The binder covers a patch of strands and flanking loops, rich in aromatic side chains and edged with acidic ones, on a bacterial protein of the glyoxalase/bleomycin resistance protein/dioxygenase superfamily.

Target sequence: MRPPTIVQATPRSGSSSGAQVSYHGLHRGSARSRVTGGAGWDDGGMNEEVIPILRVADAATAVEWYERLGFAAQWEHRFEPGLPAFVEVARGALKLFLSEHEGDARPDTLVYLRVRDLDAVAEAFGAQIEHADWGREIELRDPDGNRLRVGAPPA

The starting design is a helical minibinder of 78 residues: ETRKEMSDRMHRFFRWAMTYLLSLIREGVLVTVEQVRAALRAEARKDGITDEQFEDQIFPTLKEQIEKANAARAAAAQ

Here is the predicted structure of the unmutated complex.
């Protein structure tokens, strides 16, 4: 949950430029110049999305695995060398966060991905596609035990 | 376990700040490095993050994303 105007120890602020007092709630100001005269840091026009956070032991290893699934790392952050990494991987509109931070997520998370190229993915992993009236899918496990069900509509 | 508590607080701020920045970029909001620096530094102070911690350990990754987005926008405008 990303609280809009709800105060939290974690930052929340919509009054980044003073044109709008609520922050990050993103439903009281603008992110797209919707605030009169200034950059909008907070508005109700922001597109909504869900970005799963998956726990990983080693981000570099995980990124290599997700690359086989068609993802690419967009950024990686560590506060210092040796501290836990936090990474975004993306595959078109599909985004995941991969986190070495123990407070972000627990292992063994299950995520469903709907893709257009299921056959190519299945071939890359040597996985057998399961067929049903409602669709086709495979299940993969990343190096940390997170489970990905990757599916497509019926052929 | 004060070091761990500070690290956790800084990570929560970074996660929030990065996702907020990326949301602005995705919506096509034009932002400059200095606009974002000023706004996010003010927010970091509310969480007890020092200006030194912000500048050294948080903002560089955000700056890279701003610069990347601005370069991509310039290329698309051709």

Every structure here is a computed model, and every verdict on binding is a prediction drawn from it, not a measurement. At the start, binder helix 1 runs across target Trp75, Phe79, Phe86 and Phe97, with helix 3 alongside. Each design alters the current lead, the best binder so far.

Problem: How does Leu40Phe, in helix 2, compare with the starting design?

Solution: It is favored by the calculation and becomes the current lead. Leucine has no lasting target contact, whereas phenylalanine rests against target Trp41, probably because its larger, flat ring can reach the indole. The binder also repositions, and its Tyr20 gains a hydrogen bond to target Asp43.

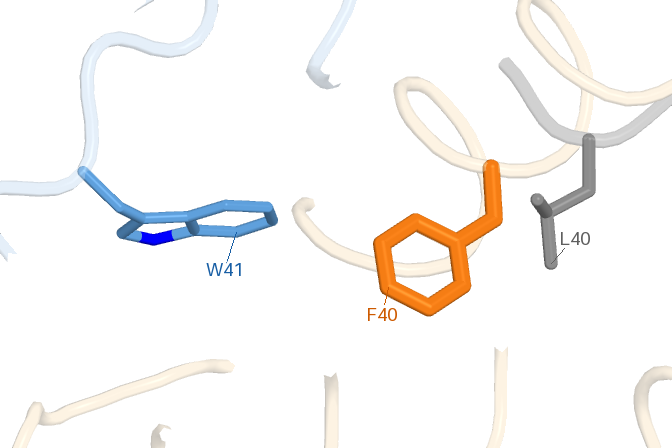
Leu40Phe beside target Trp41, with the old side chain gray, the new one orange and target residues blue. Dashes in these pictures mark polar contacts in a single prediction; some don't hold up in repeat predictions, and the text doesn't count them.

Problem: What does Glu27Asp, near the end of helix 1, do?

Solution: It is predicted to be tolerated, with no advantage, so the lead stands. The shorter acid keeps hydrogen bonds to target Asn47 but loses one to the backbone of target Met46. Binder Arg26 gains a hydrogen bond to the target Asn47 backbone and gives up a salt bridge to target Glu88, so gains and losses may cancel.

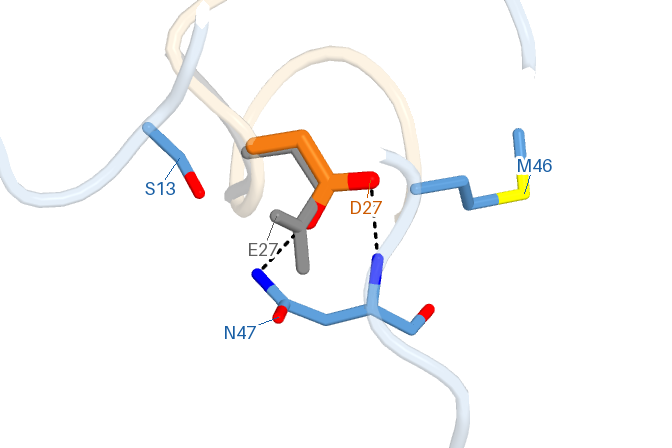
Glu27Asp near target Met46 and Asn47, with the old binder overlaid on the new pose.

Problem: How does Phe13His, in helix 1, fare?

Solution: The calculation disfavors it, and it is dropped. Neither side chain holds a target contact, so the cause is probably indirect, with the more polar ring perhaps supporting the binder's fold less well. As the pose moves, binder Tyr20 loses its hydrogen bond to target Asp43, and binder Val36 leaves target Trp41.

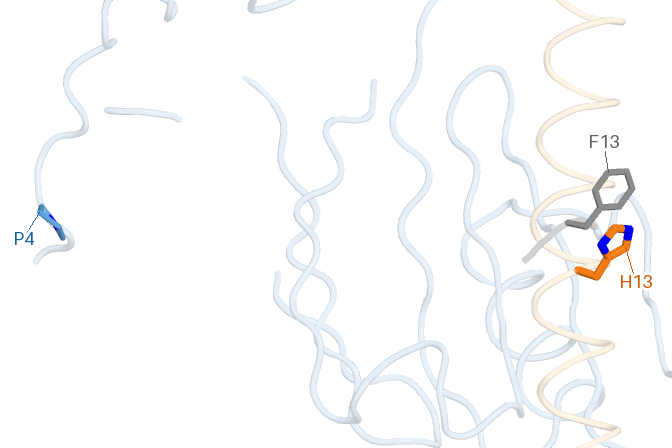
Phe13His shown with target Pro4.

Problem: What follows from Arg12Gln, also in helix 1?

Solution: This replacement is predicted to be damaging and is not kept. Neither residue engages the target steadily. The binder settles differently, gaining contacts near the target's N terminus but losing polar links to target Asp43 and Glu88. The contacts do not explain why it moves.

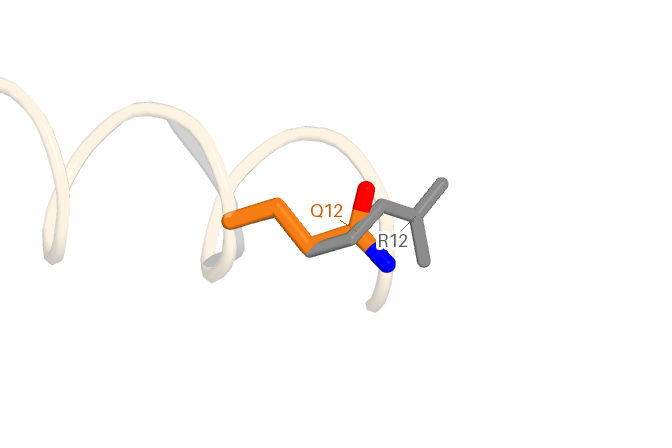
Arg12Gln with the old binder overlaid on the new pose and no target residue near enough to draw.

Problem: What happens with Met10Leu/Phe14Val, both in helix 1?

Solution: The pair is neutral in the calculation, and the lead is unchanged. Leucine keeps methionine's contact with target Phe79. Valine retains target His77 but no longer reaches target Trp75, Phe79 or Phe86. Binder Met6 and Ser7 move against target Phe79, which may compensate for the missing ring.

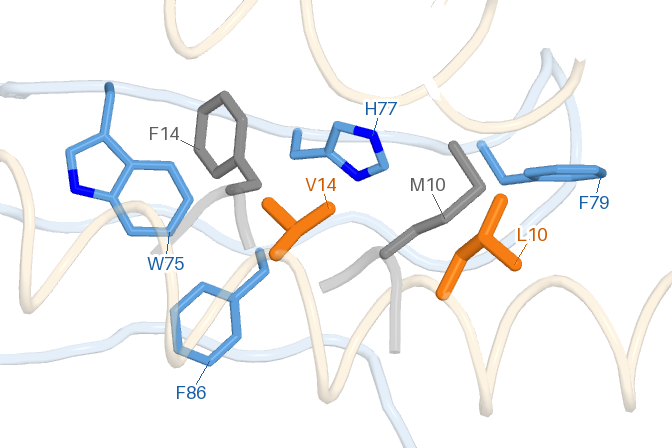
Met10Leu/Phe14Val among target Trp75, His77, Phe79 and Phe86.

Problem: How does the calculation judge Ser7Tyr, early in helix 1?

Solution: It is strongly favored, and this design becomes the current lead. Serine only grazes target Phe79. Tyrosine lies against target Phe79 and Leu83 and forms a hydrogen bond to target Glu80. A ring tipped with a hydroxyl seems well suited to a loop that mixes hydrophobic and acidic side chains.

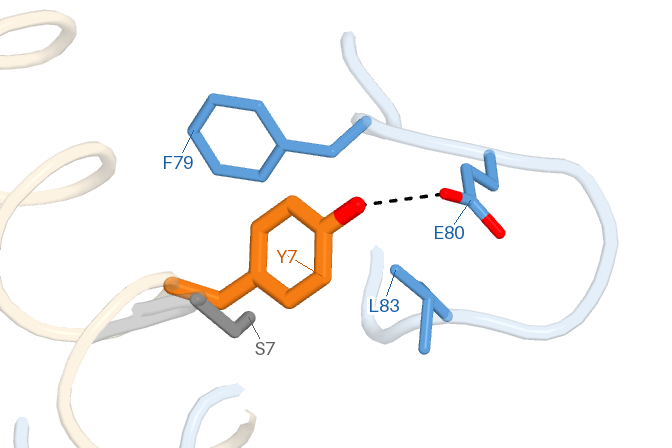
Ser7Tyr with target Phe79, Glu80 and Leu83.

Problem: What comes of Ser23Ala/Glu27Asp, toward the other end of helix 1?

Solution: The pair is predicted to be advantageous, and both replacements join the current lead. Alanine keeps serine's contact with target Met46, and generally suits both a helix and a nonpolar neighbor. Aspartate leaves that methionine but hydrogen-bonds to the side chain as well as the backbone of target Asn47, which binder Arg26 now also engages. Glu27Asp alone is neutral on an earlier lead and Ser23Ala is not tested alone, so the credit stays with the pair.

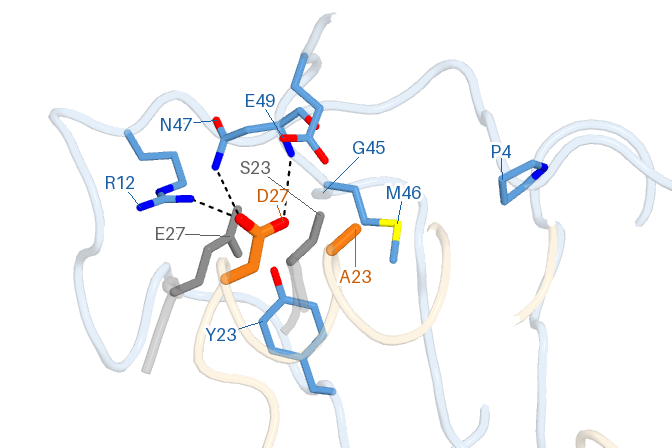
Ser23Ala/Glu27Asp near target Met46, Asn47 and Glu49.

Problem: What is the effect of His11Trp, in helix 1?

Solution: It is predicted to be severely damaging, so histidine stays. Histidine sits among target Phe79, Phe86, His101 and Asp104, hydrogen-bonding to the last two. Tryptophan keeps these neighbors but loses the bond to His101, and binder Phe14 and Arg15 come away from target Phe86. The site probably needs histidine's compact ring with its two nitrogens, while the bulkier indole offers only one.

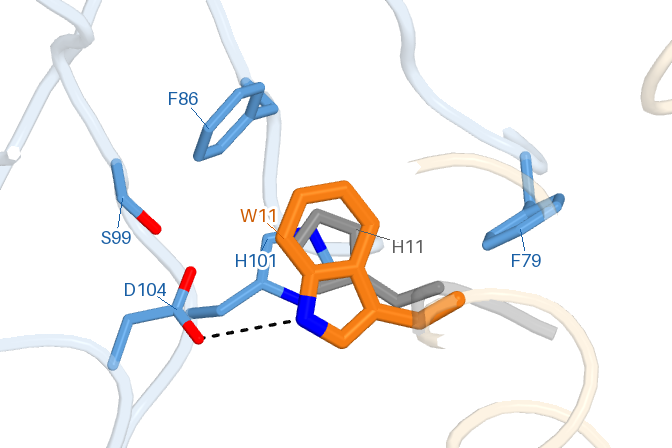
His11Trp among target Phe79, Phe86, His101 and Asp104.

Problem: How does Ile58Met, in helix 3, compare with the current lead?

Solution: The calculation rates them about equally, so isoleucine remains. Either side chain leans on target Phe79, suggesting that a branched or an unbranched hydrophobic residue can serve here.

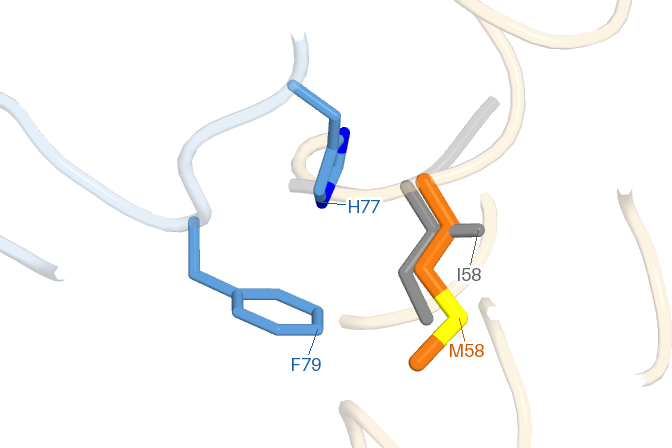
Ile58Met beside target His77 and Phe79.

Problem: What about Val31Met, in the loop after helix 1?

Solution: It is predicted to be tolerated but is not adopted. Valine touches target Trp41 and methionine does not, and binder Val36 also loses that contact. A new contact between binder Leu22 and target Phe97 may offset the losses.

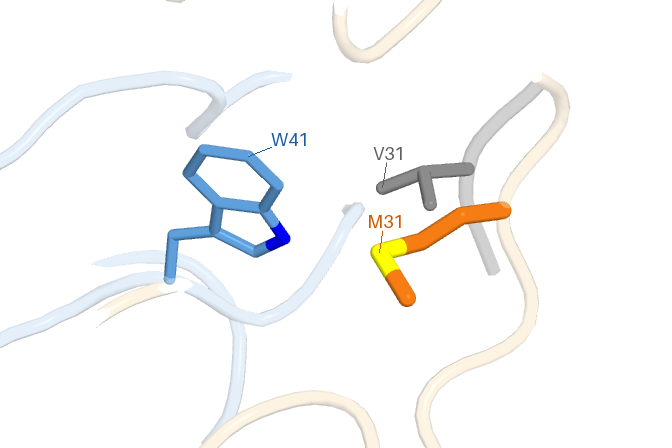
Val31Met shown with target Trp41.

Problem: Where does Leu30Met, in the same loop, rank?

Solution: It comes out level in the calculation, leaving the lead in place. Leucine has no stable target partner, and methionine merely brushes target Trp41, apparently too lightly to matter.

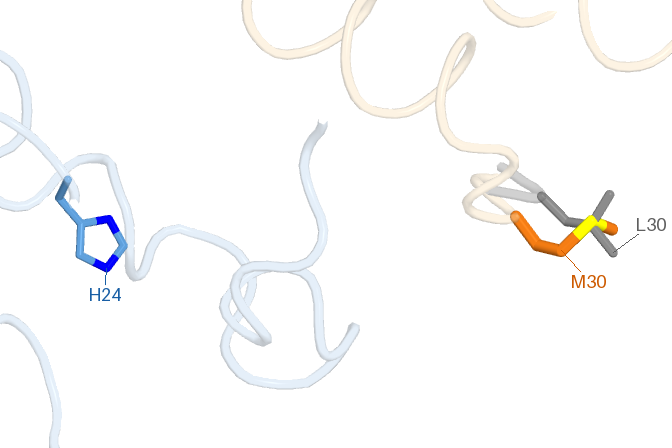
Leu30Met shown with target His24.

Problem: What does Arg15Glu/Met18Val, in the middle of helix 1, do?

Solution: The design is neither favored nor disfavored, and is set aside. Glutamate still touches target Phe86, but arginine's salt bridge with target Asp104 gives way to neighboring negative charges. Valine preserves methionine's contact with target Trp75. Such a charge reversal would ordinarily carry a cost, and the contacts do not clearly explain why none appears.

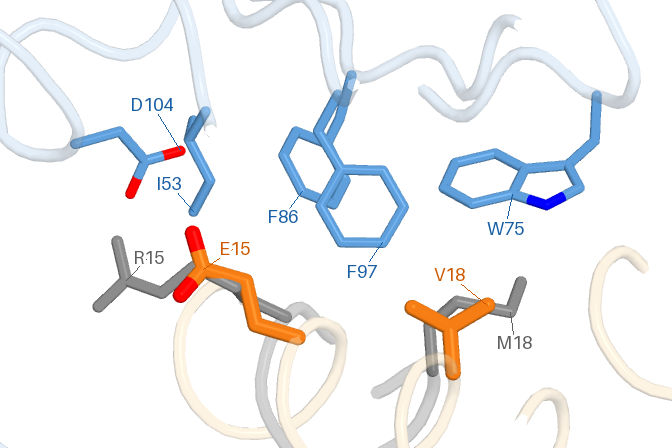
Arg15Glu/Met18Val with target Trp75, Phe86, Phe97 and Asp104.

Problem: How does Tyr20Gln/Asp47Thr, in helices 1 and 2, fare?

Solution: Together they are predicted to be tolerated, and neither is carried forward. Glutamine gives up tyrosine's hydrogen bond to target Asp43 and its contact with target Met46, and only skims target Pro4. Binder position 47 has no steady target contact in either form. The tyrosine's contacts thus appear dispensable in this setting.

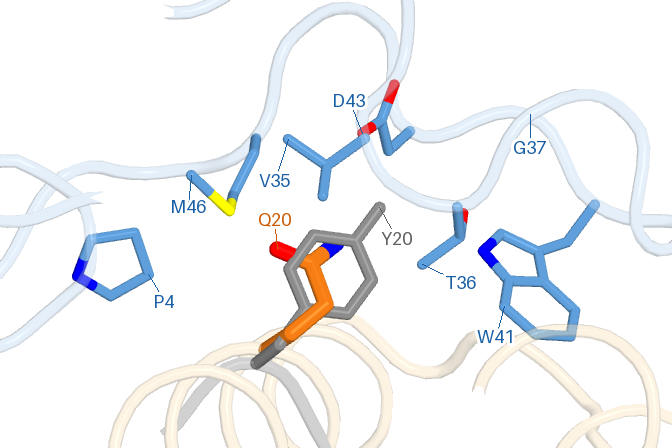
Tyr20Gln with target Pro4, Trp41, Asp43 and Met46.

Problem: What results from Tyr7Ile, in helix 1?

Solution: Predicted binding is about the same, and tyrosine is retained. Isoleucine cannot hydrogen-bond to target Glu80, but it still covers target Phe79 and Leu83, while binder Phe14 regains target Phe79. This suggests that tyrosine's advantage over serine comes mainly from hydrophobic contact.

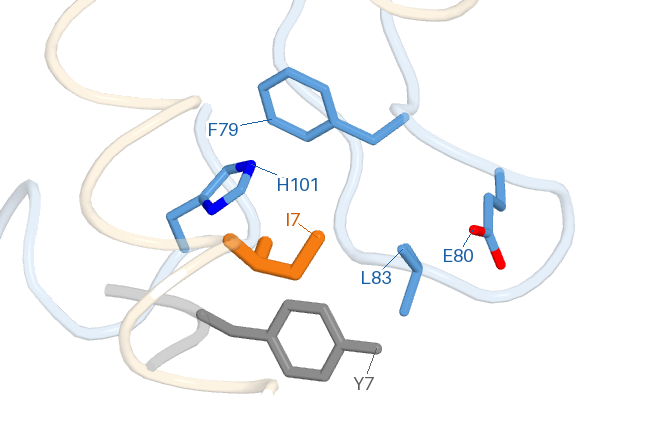
Tyr7Ile with target Phe79, Glu80 and Leu83.

Problem: How is Met10Tyr, one turn along the helix, judged?

Solution: The calculation shows no clear preference, so methionine stays. Both residues meet target Phe79. With tyrosine, binder Gln57 gains contact with that ring and binder His11 loses it, so the extra bulk seems mostly to redistribute the packing.

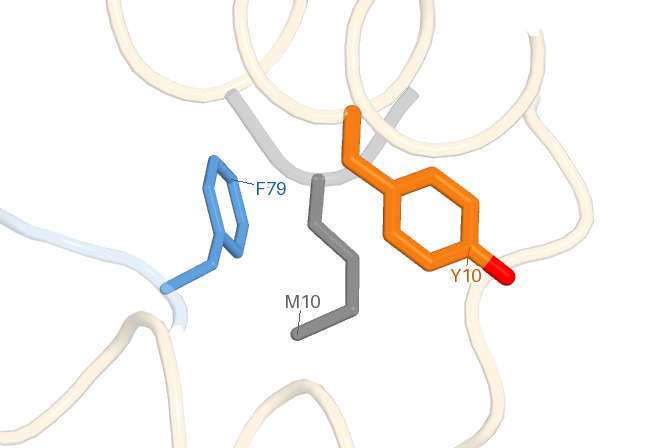
Met10Tyr beside target Phe79.

Problem: What happens with Val29Ser, in the loop after helix 1?

Solution: It is predicted to be tolerated, without displacing the lead. Valine makes only glancing contact with target Trp41, and serine makes none that persists, so there is probably little to lose.

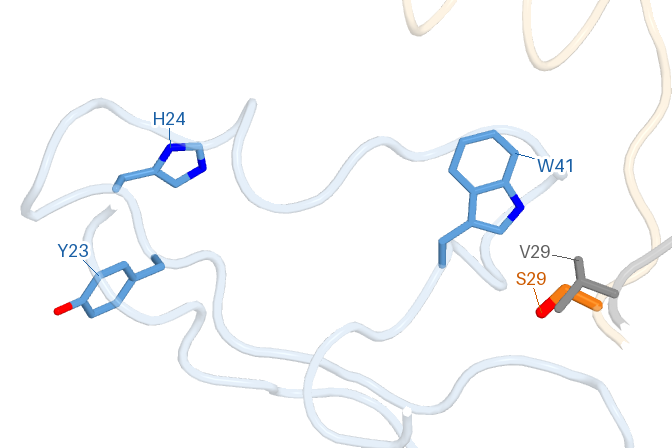
Val29Ser shown with target Tyr23, His24 and Trp41.

Problem: How does Arg12Asp, in helix 1, compare with the current lead?

Solution: It is neutral in the calculation and is not kept. Position 12 again lacks a steady target contact, though binder Asp47 gains a salt bridge to target Arg34. Since aspartate is tolerated, loss of positive charge alone is an unlikely explanation for the Arg12Gln result on an earlier lead.

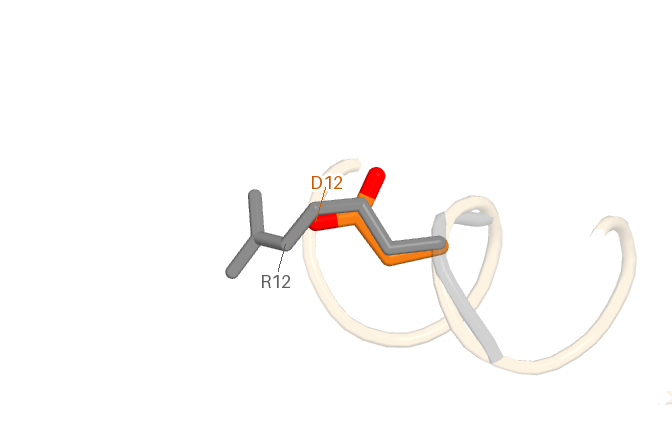
Arg12Asp, with no target residue near enough to draw.

Problem: What is the effect of Arg15Asn/Asp27Gln, both in helix 1?

Solution: The pair is predicted to be tolerated, and the lead holds. Asparagine stays against target Phe86 without the salt bridge to target Asp104. Glutamine trades aspartate's hydrogen bonds to target Asn47 for contact with target Met46. Binder Arg26 gains a salt bridge to target Glu88, which may make up some of the difference.

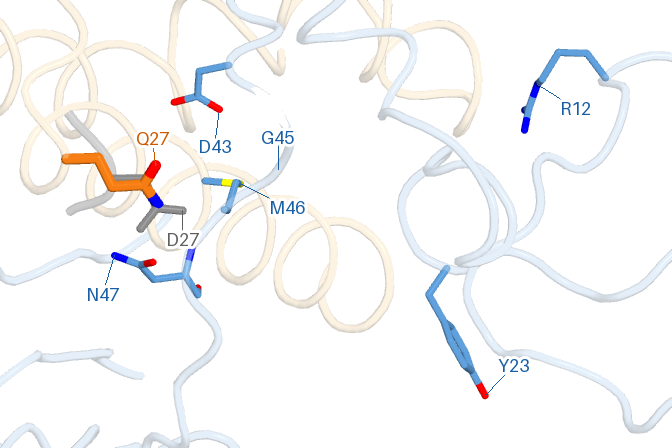
Asp27Gln near target Gly45, Met46 and Asn47.

The best design overall is Ser7Tyr/Ser23Ala/Glu27Asp/Leu40Phe, which the calculation strongly favors over the start: ETRKEMYDRMHRFFRWAMTYLLALIRDGVLVTVEQVRAAFRAEARKDGITDEQFEDQIFPTLKEQIEKANAARAAAAQ

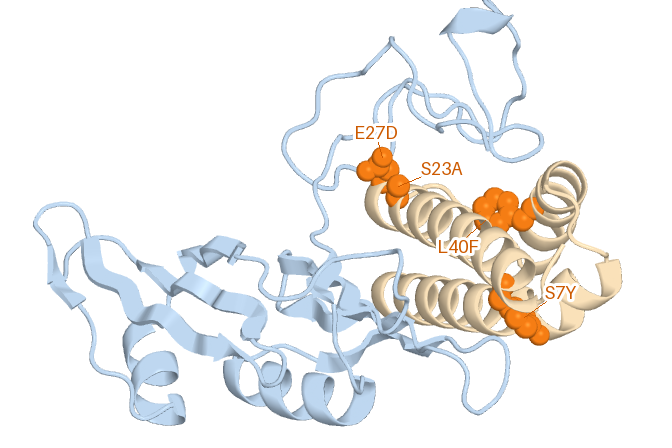
The whole final complex, with the target pale blue, the binder pale orange and side chains that differ from the start as orange spheres.

The predictions favor a binder whose first helix spans the target's aromatic patch, with hydrophobic contacts on the loops to either side. Binder position 7 wants a sizable side chain, tyrosine or isoleucine, against target Phe79 and Leu83. At position 40, phenylalanine is preferred to leucine and reaches target Trp41. Position 11 favors histidine, hydrogen-bonded to target His101 and Asp104. Binder Ala23 and Asp27 are favored as a pair, placing a small nonpolar group by target Met46 and a short hydrogen-bond acceptor by target Asn47.

Binder positions 10, 14, 18 and 58 cover target Trp75, His77 and Phe79 and accept the other largely hydrophobic residues tried, sometimes in pairs. The replacements in loop positions 29 to 31 change little, and the salt bridge from binder Arg15 appears optional. The predictions argue against a bulky tryptophan at 11, a small serine at 7, histidine at 13 and glutamine at 12, the last two showing that a position can matter even without a steady target contact.